Biochemist: The target is a DUF3823 domain-containing protein from Bacteroidota, possibly just one domain of it. The site is a patch of strands and neighbouring loops, and our binder is a helical miniprotein of 87 residues.

Target sequence: MKKKHIQIYALLILLFALTGSCKKEAGEGGNASIKGKIWVKDYNPNFTVLNGEYPGADEDVYIIYGDDISYGDRLRASPDGSFEFKYLRKGKYTVYVYSKDSTLTSPSLTTSVQVEASVSKNKETVDVGTIEIFE

Starting binder: SKEMEELEKLAEEFFDLISTDPEKGVKLLKEIHKKFPKHPVVIMLLEFYMRVRAKQEDEGYTEEEFKEDLEKYRKAVKKKFKELKQQ

Folding the sequences together gives this model.
């Protein structure tokens, strides 16, 4: 039995490893963006009366890179409620903003409103739309 | 259930570790999340950690405030387990 068969398998495995080494790494260092807007609905404490609605000016907006358990970046929304995370690589992201908990069950009486976004192309701008929160 | 009892023990261990050995606490939280990714209690633990991290980046967050937040979430998690056991 010739040793060429063993070497061929090793070479094929190495080739597959090289072709499979392309990873999607969410995070900074790219040229894509994720943008959106924050809209606030201002309710009374019992959530029975809407006192007003307005843009989420200066709201803290958080982004989680991939499967990380905590945010990688934080910014504040503009006066019109808009936000944009720039210079992102391809990958999966979660954007979240804190809101009052309309169920009134969380320990802080607030919860995170989360939106998933995927960047699949260089120079892509992903618009997650309007993130509605309660205050 | 056996999974709920395991998670209850792990959550208590997390709250004990996160104040005394934060690096080990974070490692444990990652393991808990991997094992029980959608459990309501795990979502509460992640919220606690992310909120505290954000506050620690801000000026004026004290060790006393951290201990208050930690005990607030520990109590809430215990209450959540009671509720789940009664369903």
């Amino acid at each position: 039995m010739k040793k060429k068969h063993i070497q061929i398998y090793a070479l094929l495995i190495l080739l597959f490893a090289l072709t499979g080494s392309c990873k999607k790494e969410a995070g900074e260092g790219g040229n894509a963006s994720i943008k959106g807007k924050i809209w606030v609905k201002d309710y009374n404490p019992n959530f029975t009366v809407l006192n007003g609605e307005y843009p989420g000016a200066d709201e803290d907006v958080y982004i989680i890179y991939g499967d990380d358990i905590s945010y990688g970046d934080r910014l504040r929304a503009s006066p019109d409620g808009s936000f944009e995370f720039k210079y992102l690589r391809k990958g999966k992201y979660t954007v979240y903003v804190y809101s009052k908990d309309s169920t009134l069950t969380s320990p802080s009486l607030t919860t995170s409103v989360q939106v998933e976004a995927s960047v699949s192309k260089n120079k892509e701008t992903v618009d997650v739309g309007t993130i509605e929160i309660f205050e | 259930s056996k999974e709920m009892e395991e998670l209850e023990k792990l959550a208590e261990e997390f709250f004990d570790l996160i104040s005394t050995d934060p690096e080990k606490g974070v490692k444990l939280l990652k393991e808990i999340h991997k094992k029980f990714p959608k459990h309501p209690v795990v979502i509460m633990l992640l919220e606690f950690y992310m909120r505290v991290r954000a506050k620690q980046e801000d000026e004026g967050y004290t060790e006393e405030e951290f201990k208050e937040d930690l005990e607030k979430y520990r109590k809430a998690v215990k209450k959540k387990f009671k509720e789940l056991k009664q369903q």

Structural biologist: Every structure and binding effect here is computed, not measured. Each step mutates the best binder so far, the baseline.

Biochemist: Is the variant with Val26→Ile and Tyr73→Trp worse at binding than the starting design?

Structural biologist: No, it is predicted to be better, and becomes the baseline. Ile26, in helix 2, only grazes target Ile69, as valine did, while binder His33 now meets that residue too. In helix 4, Trp73 replaces tyrosine against target Pro107. A broader ring may cover proline better, but the credit could belong to either mutation.

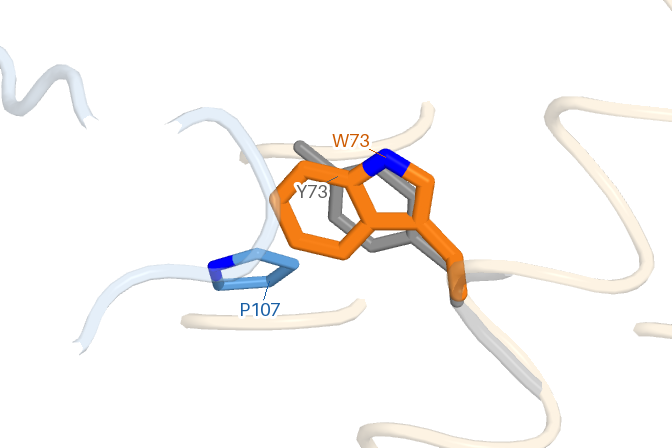
Tyr73→Trp beside target Pro107, with the old binder laid onto the new pose, the old side chain gray, the new one orange and the target blue. The close-ups each come from a single predicted structure, whose polar contacts are dashed; the text counts only contacts that most of the models share.

Biochemist: Do Tyr49→Trp and Glu57→Gln disrupt association with the target?

Structural biologist: Yes, severely in the prediction, leaving no reliable pose. Both sit in helix 3. Tyr49 lies against target Ile69 and Ser70, while Glu57 hydrogen-bonds to target Tyr71 and forms a salt bridge with Arg74. Tryptophan may be too bulky, and glutamine lacks the bridging charge.

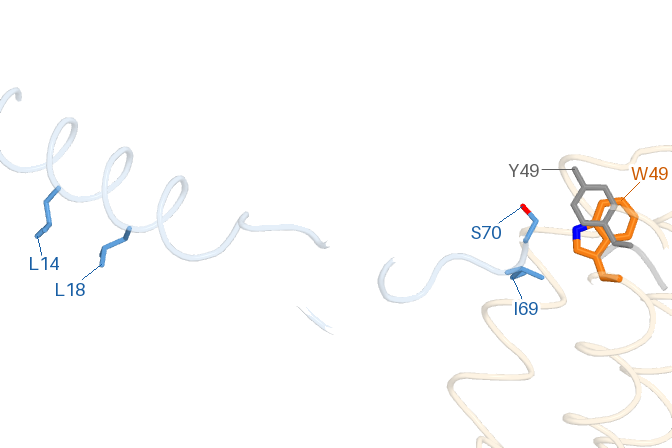
Tyr49→Trp with target Leu14, Leu18, Ile69 and Ser70.

Biochemist: Do His33→Lys and Arg51→Met help or hurt?

Structural biologist: They help predicted binding, and both are kept. His33 rested on target Ile69; lysine instead hydrogen-bonds to the backbone of Asp67 and Asp68, an acidic stretch that should suit its charge. Met51 gives up arginine's hydrogen bonds to target Ser108 and Thr110, and only brushes Tyr98 and Ser108. Elsewhere, binder Glu47 gains a bond to target Ser112's backbone, while binder Arg53 and Ala54 lose theirs to target Ser70 and Tyr71, respectively.

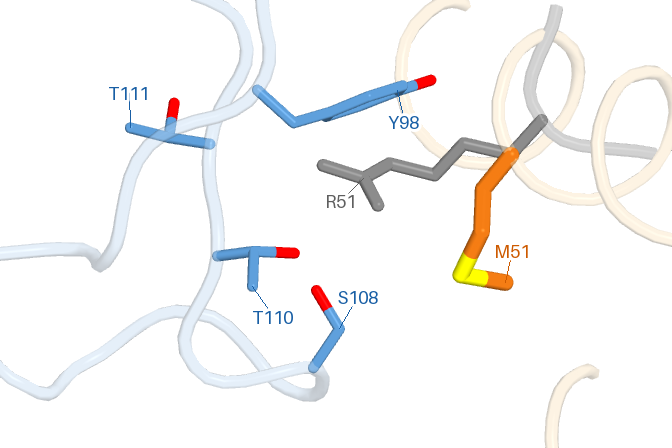
Arg51→Met with target Tyr98, Ser108, Thr110 and Thr111.

Biochemist: Before I put Lys72→Arg on the order sheet, does it hurt binding?

Structural biologist: No, it's predicted to be essentially neutral, so lysine stays. Either side chain leans on target Pro107 from helix 4, presumably through its hydrocarbon stem.

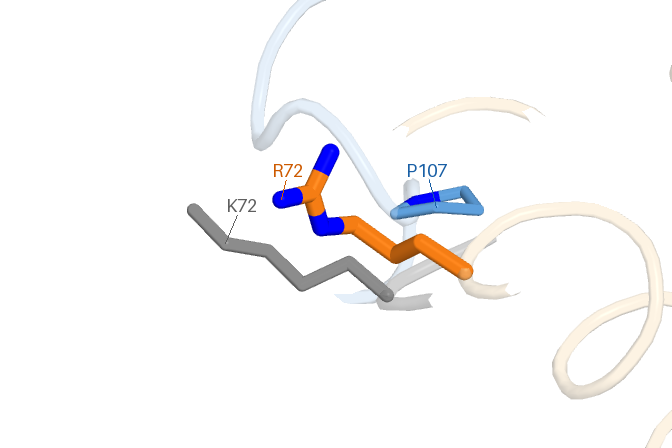
Lys72→Arg beside target Pro107.

Biochemist: Explain what Leu29→Arg and Glu63→Asp do to binding.

Structural biologist: They badly impair predicted binding, and the placement becomes uncertain. Leu29, in helix 2, makes a hydrophobic contact with target Ile69, whereas Glu63, in helix 4, hardly reaches target Gln7. I suspect the charge introduced beside isoleucine, though neither mutation is tested alone. The baseline stands.

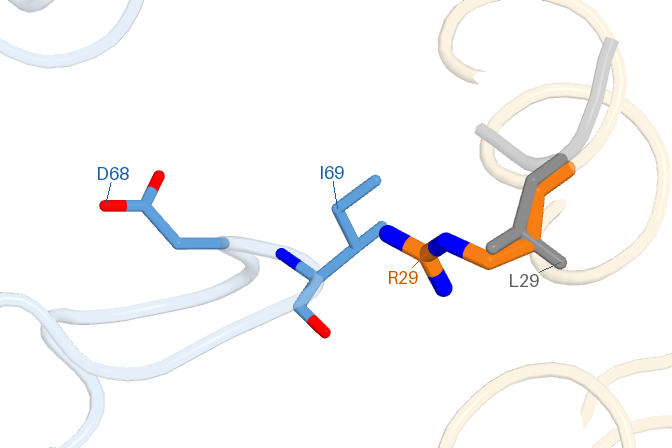
Leu29→Arg near target Asp68 and Ile69, with the variant laid onto the earlier pose.

Biochemist: Is the Met50→Gln variant a worse binder than the baseline?

Structural biologist: No, it is computed to be about equivalent, and methionine stays. Met50, in helix 3, nestles against target Ser70 and Tyr96. Glutamine keeps Ser70, loses Tyr96 and hydrogen-bonds to the backbone of Ile69, apparently an even trade.

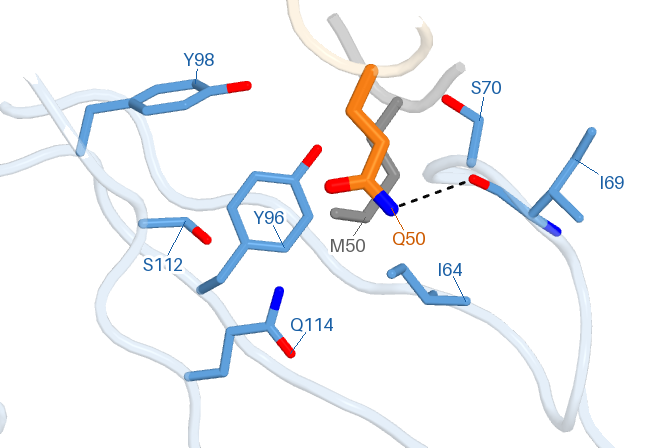
Met50→Gln with target Ile69, Ser70, Tyr96 and their neighbours.

Biochemist: Do Asp21→Tyr, Arg53→Phe and Trp73→Val disrupt association?

Structural biologist: Yes, predicted association suffers greatly, with no trustworthy pose, so all are dropped. Asp21 sits in a loop without lasting target contact. Arg53, in helix 3, currently touches target Leu15, and Trp73 covers Pro107. Phenylalanine removes a flexible, charged side chain and valine a broad ring; either loss could matter.

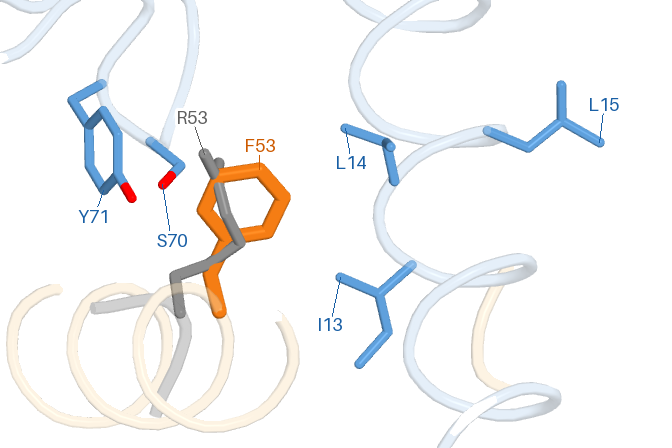
Arg53→Phe with target Leu15, Ser70, Tyr71 and nearby residues.

Biochemist: Do Glu57→Leu, Lys72→Ile and Trp73→Val help or hurt?

Structural biologist: They hurt heavily in the prediction, and the baseline holds. Leu57 still touches target Tyr71 and Arg74, but cannot supply glutamate's hydrogen bond or salt bridge. Ile72 keeps lysine's contact with target Pro107, while Val73 loses tryptophan's. Positions 57 and 73 are the likelier culprits.

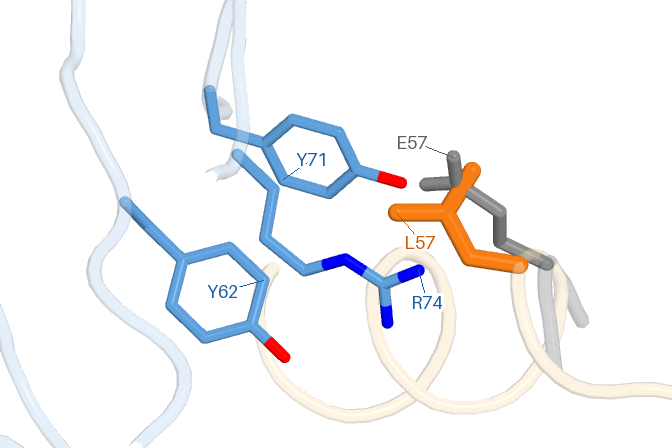
Glu57→Leu with target Tyr62, Tyr71 and Arg74.

Biochemist: Before I order Arg53→Ala with Gln56→Asp, does that hurt binding?

Structural biologist: Yes, predicted binding suffers, so neither is kept. Alanine loses arginine's contact with target Leu15 and only skims Tyr71. Asp56, also in helix 3, loses glutamine's faint touch on target Leu11, and binder Met50 comes away from target Ser70. Thinner packing is a plausible cause.

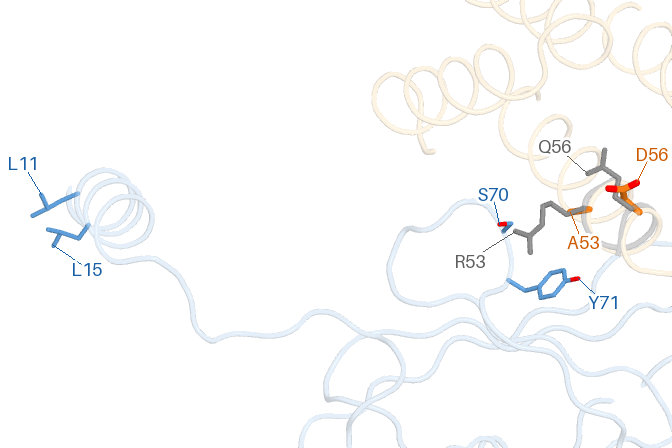
Arg53→Ala and Gln56→Asp with target Leu11, Leu15, Ser70 and Tyr71.

Biochemist: Explain what Gln56→Lys, Ala76→Gly and Phe81→Leu do.

Structural biologist: They enhance predicted binding and form the new baseline. Their own contacts don't explain it: Lys56 leaves target Leu11, Gly76 in helix 4 touches Pro107 less than alanine did, and position 81 has no steady contact either way. Binder Met44 does newly meet target Pro107, perhaps because the helices settle differently.

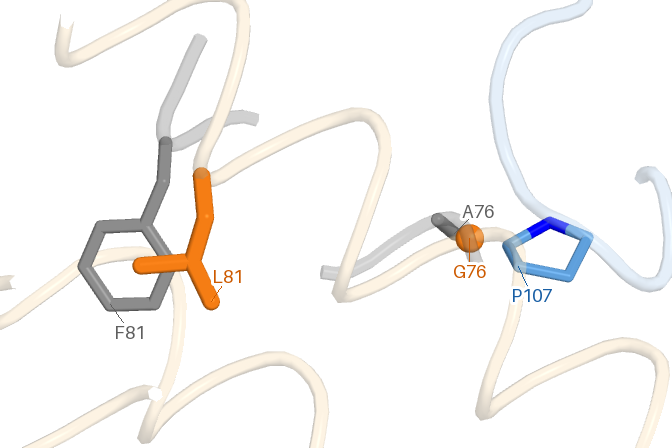
Ala76→Gly and Phe81→Leu, shown with target Pro107.

Biochemist: Is the variant with Lys30→Arg and Glu47→Asp worse than the baseline?

Structural biologist: Yes, it is predicted to be far worse, and is set aside. Arg30, in helix 2, meets target Ile69 as lysine did. Glu47, in helix 3, lies against target Ser112 and hydrogen-bonds to its side chain and backbone. Aspartate bonds to Ser112 and Tyr96, but loses the backbone bond and packing, while binder Arg53 regains target Ser70. Shorter reach may matter, but the contacts hardly account for so large a drop.

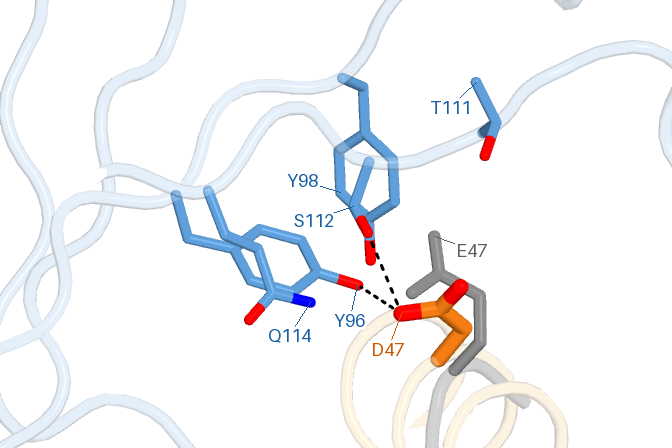
Glu47→Asp with target Tyr96, Ser112 and their neighbours.

Biochemist: Do Leu29→Phe and Trp73→Phe disrupt association?

Structural biologist: Yes, drastically in the prediction, with no dependable pose, so the baseline stays. Leu29 fits against target Ile69, and Trp73 now spans Pro107 and Ser108. Both replacements are hydrophobic, which suggests that shape matters at one position or both.

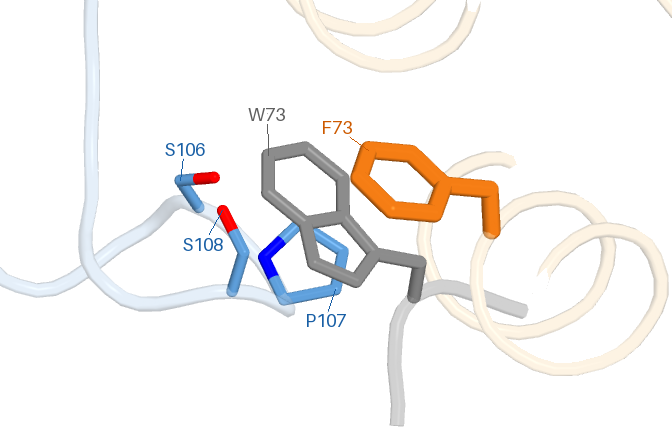
Trp73→Phe with target Ser106, Pro107 and Ser108.

Biochemist: Does Met50→Asn help or hurt?

Structural biologist: It helps predicted binding and is carried forward. Asparagine gives up methionine's contact with target Tyr96, but stays against Ser70 and hydrogen-bonds to both that serine and the backbone of Ile69. Glutamine lacked the serine bond, so the shorter amide seems to fit this loop better. Binder Arg53 also bonds to target Ser70 again, although binder Asp58 approaches the like-charged target Asp60.

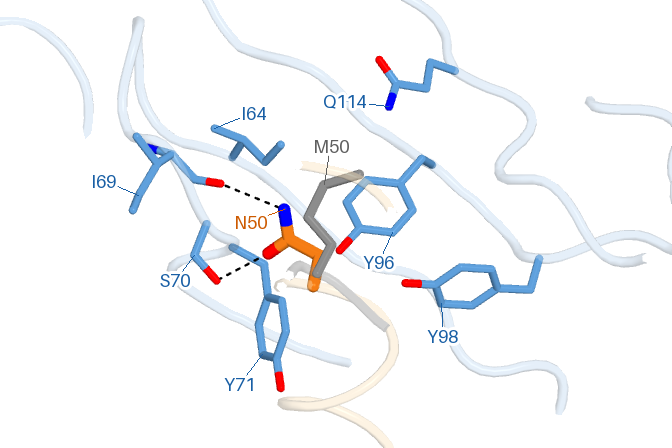
Met50→Asn with target Ile69, Ser70, Tyr96 and surrounding residues.

Biochemist: Before Arg53→Ile and Glu57→Leu go on the order sheet, do they hurt binding?

Structural biologist: Yes, predicted binding suffers badly, so I'd leave them off. Arg53 hydrogen-bonds to target Ser70 and the backbone of Tyr71, while Glu57 engages Tyr71 and Arg74. Their hydrophobic replacements only graze the loop. Binder Asn50 trades its bond to target Ser70 for Tyr71's backbone, and Met51 loses a backbone bond to target Tyr98. A new bond from binder Glu47 to target Thr111 and relief of the Asp58 repulsion apparently cannot offset the damaged polar network.

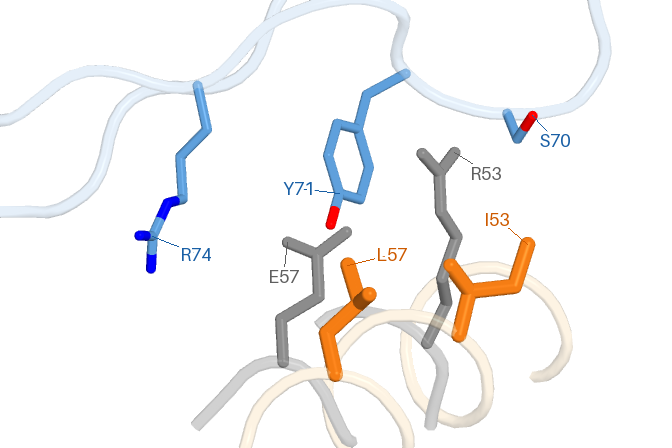
Arg53→Ile and Glu57→Leu with target Ser70, Tyr71 and Arg74.

Biochemist: Explain what Met4→Leu and Asn50→Met do.

Structural biologist: They impair predicted binding, and the baseline is unchanged. Position 4, in helix 1, has no steady target contact either way. Met50 recovers target Tyr96 but forfeits the hydrogen bonds to Ile69 and Ser70, and binder Arg53 lets go of that serine. This mirrors the asparagine step, pointing to position 50.

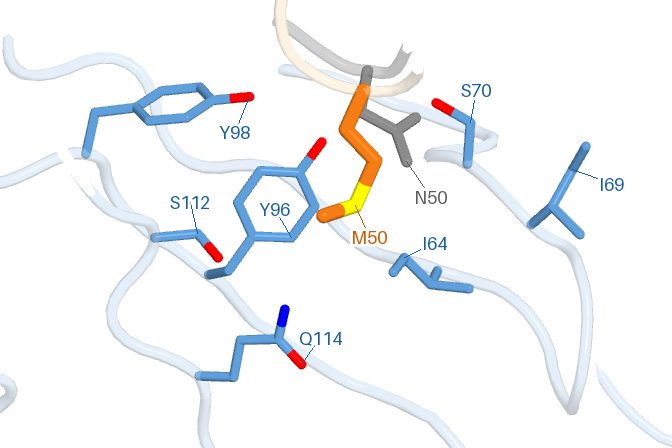
Asn50→Met with target Ile69, Ser70, Tyr96 and nearby residues.

Biochemist: Is the Met51→Val variant worse than the baseline?

Structural biologist: Yes, it is predicted to be worse, so methionine stays. Met51 hydrogen-bonds through its own backbone to target Tyr98; valine makes a packing contact instead. Its branching close to the backbone, which suits helices poorly, may disturb the bond's geometry.

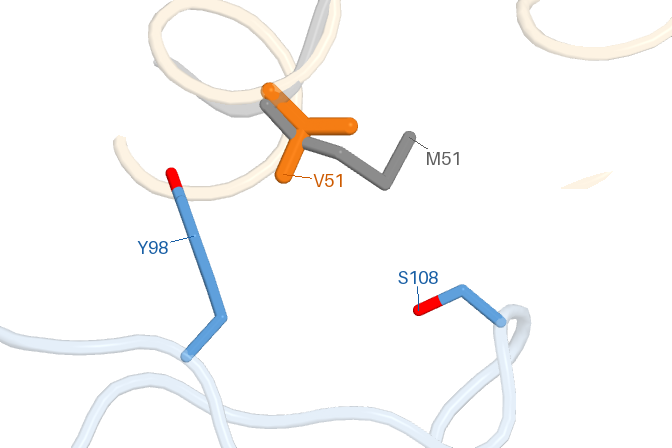
Met51→Val with target Tyr98 and Ser108.

Biochemist: Which design is best overall?

Structural biologist: The baseline from the Met50→Asn step, which also carries Val26→Ile, His33→Lys, Arg51→Met, Gln56→Lys, Tyr73→Trp, Ala76→Gly and Phe81→Leu. Its predicted binding is far better than the starting design's, and its interface is modelled with confidence.

Final binder: SKEMEELEKLAEEFFDLISTDPEKGIKLLKEIKKKFPKHPVVIMLLEFYNMVRAKKEDEGYTEEEFKEDLEKWRKGVKKKLKELKQQ

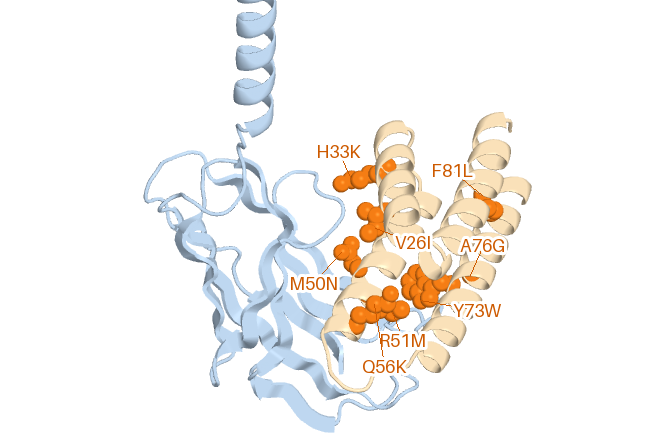
The final complex, with the target pale blue, the binder pale orange and side chains that differ from the start as orange spheres.

Biochemist: So what does this target want from a binder?

Structural biologist: The predictions favor a close fit around the target loop from Asp67 to Tyr71. Binder Leu29, Lys30, Leu46 and Tyr49 surround Ile69 with nonpolar surface, while Lys33 offers a positive donor to the loop's backbone. A short amide at binder position 50 is the best-supported choice, since it improves the prediction on its own. Beside it, the predictions favor a long hydrogen-bond donor at 53 and an acid at 57, to engage target Ser70, Tyr71 and Arg74.

Further along, they favor glutamate's reach from binder position 47 to target Ser112, methionine over valine at 51 by Tyr98, and a broad ring at 73 over Pro107, flanked by binder Met44. They argue against hydrophobic replacements at 53 and 57, loss of the charge at 57, arginine or phenylalanine at 29, tryptophan at 49, aspartate at 47, and valine or phenylalanine at 73. Those warnings come from combined mutations, so each is a suspicion about the individual residue.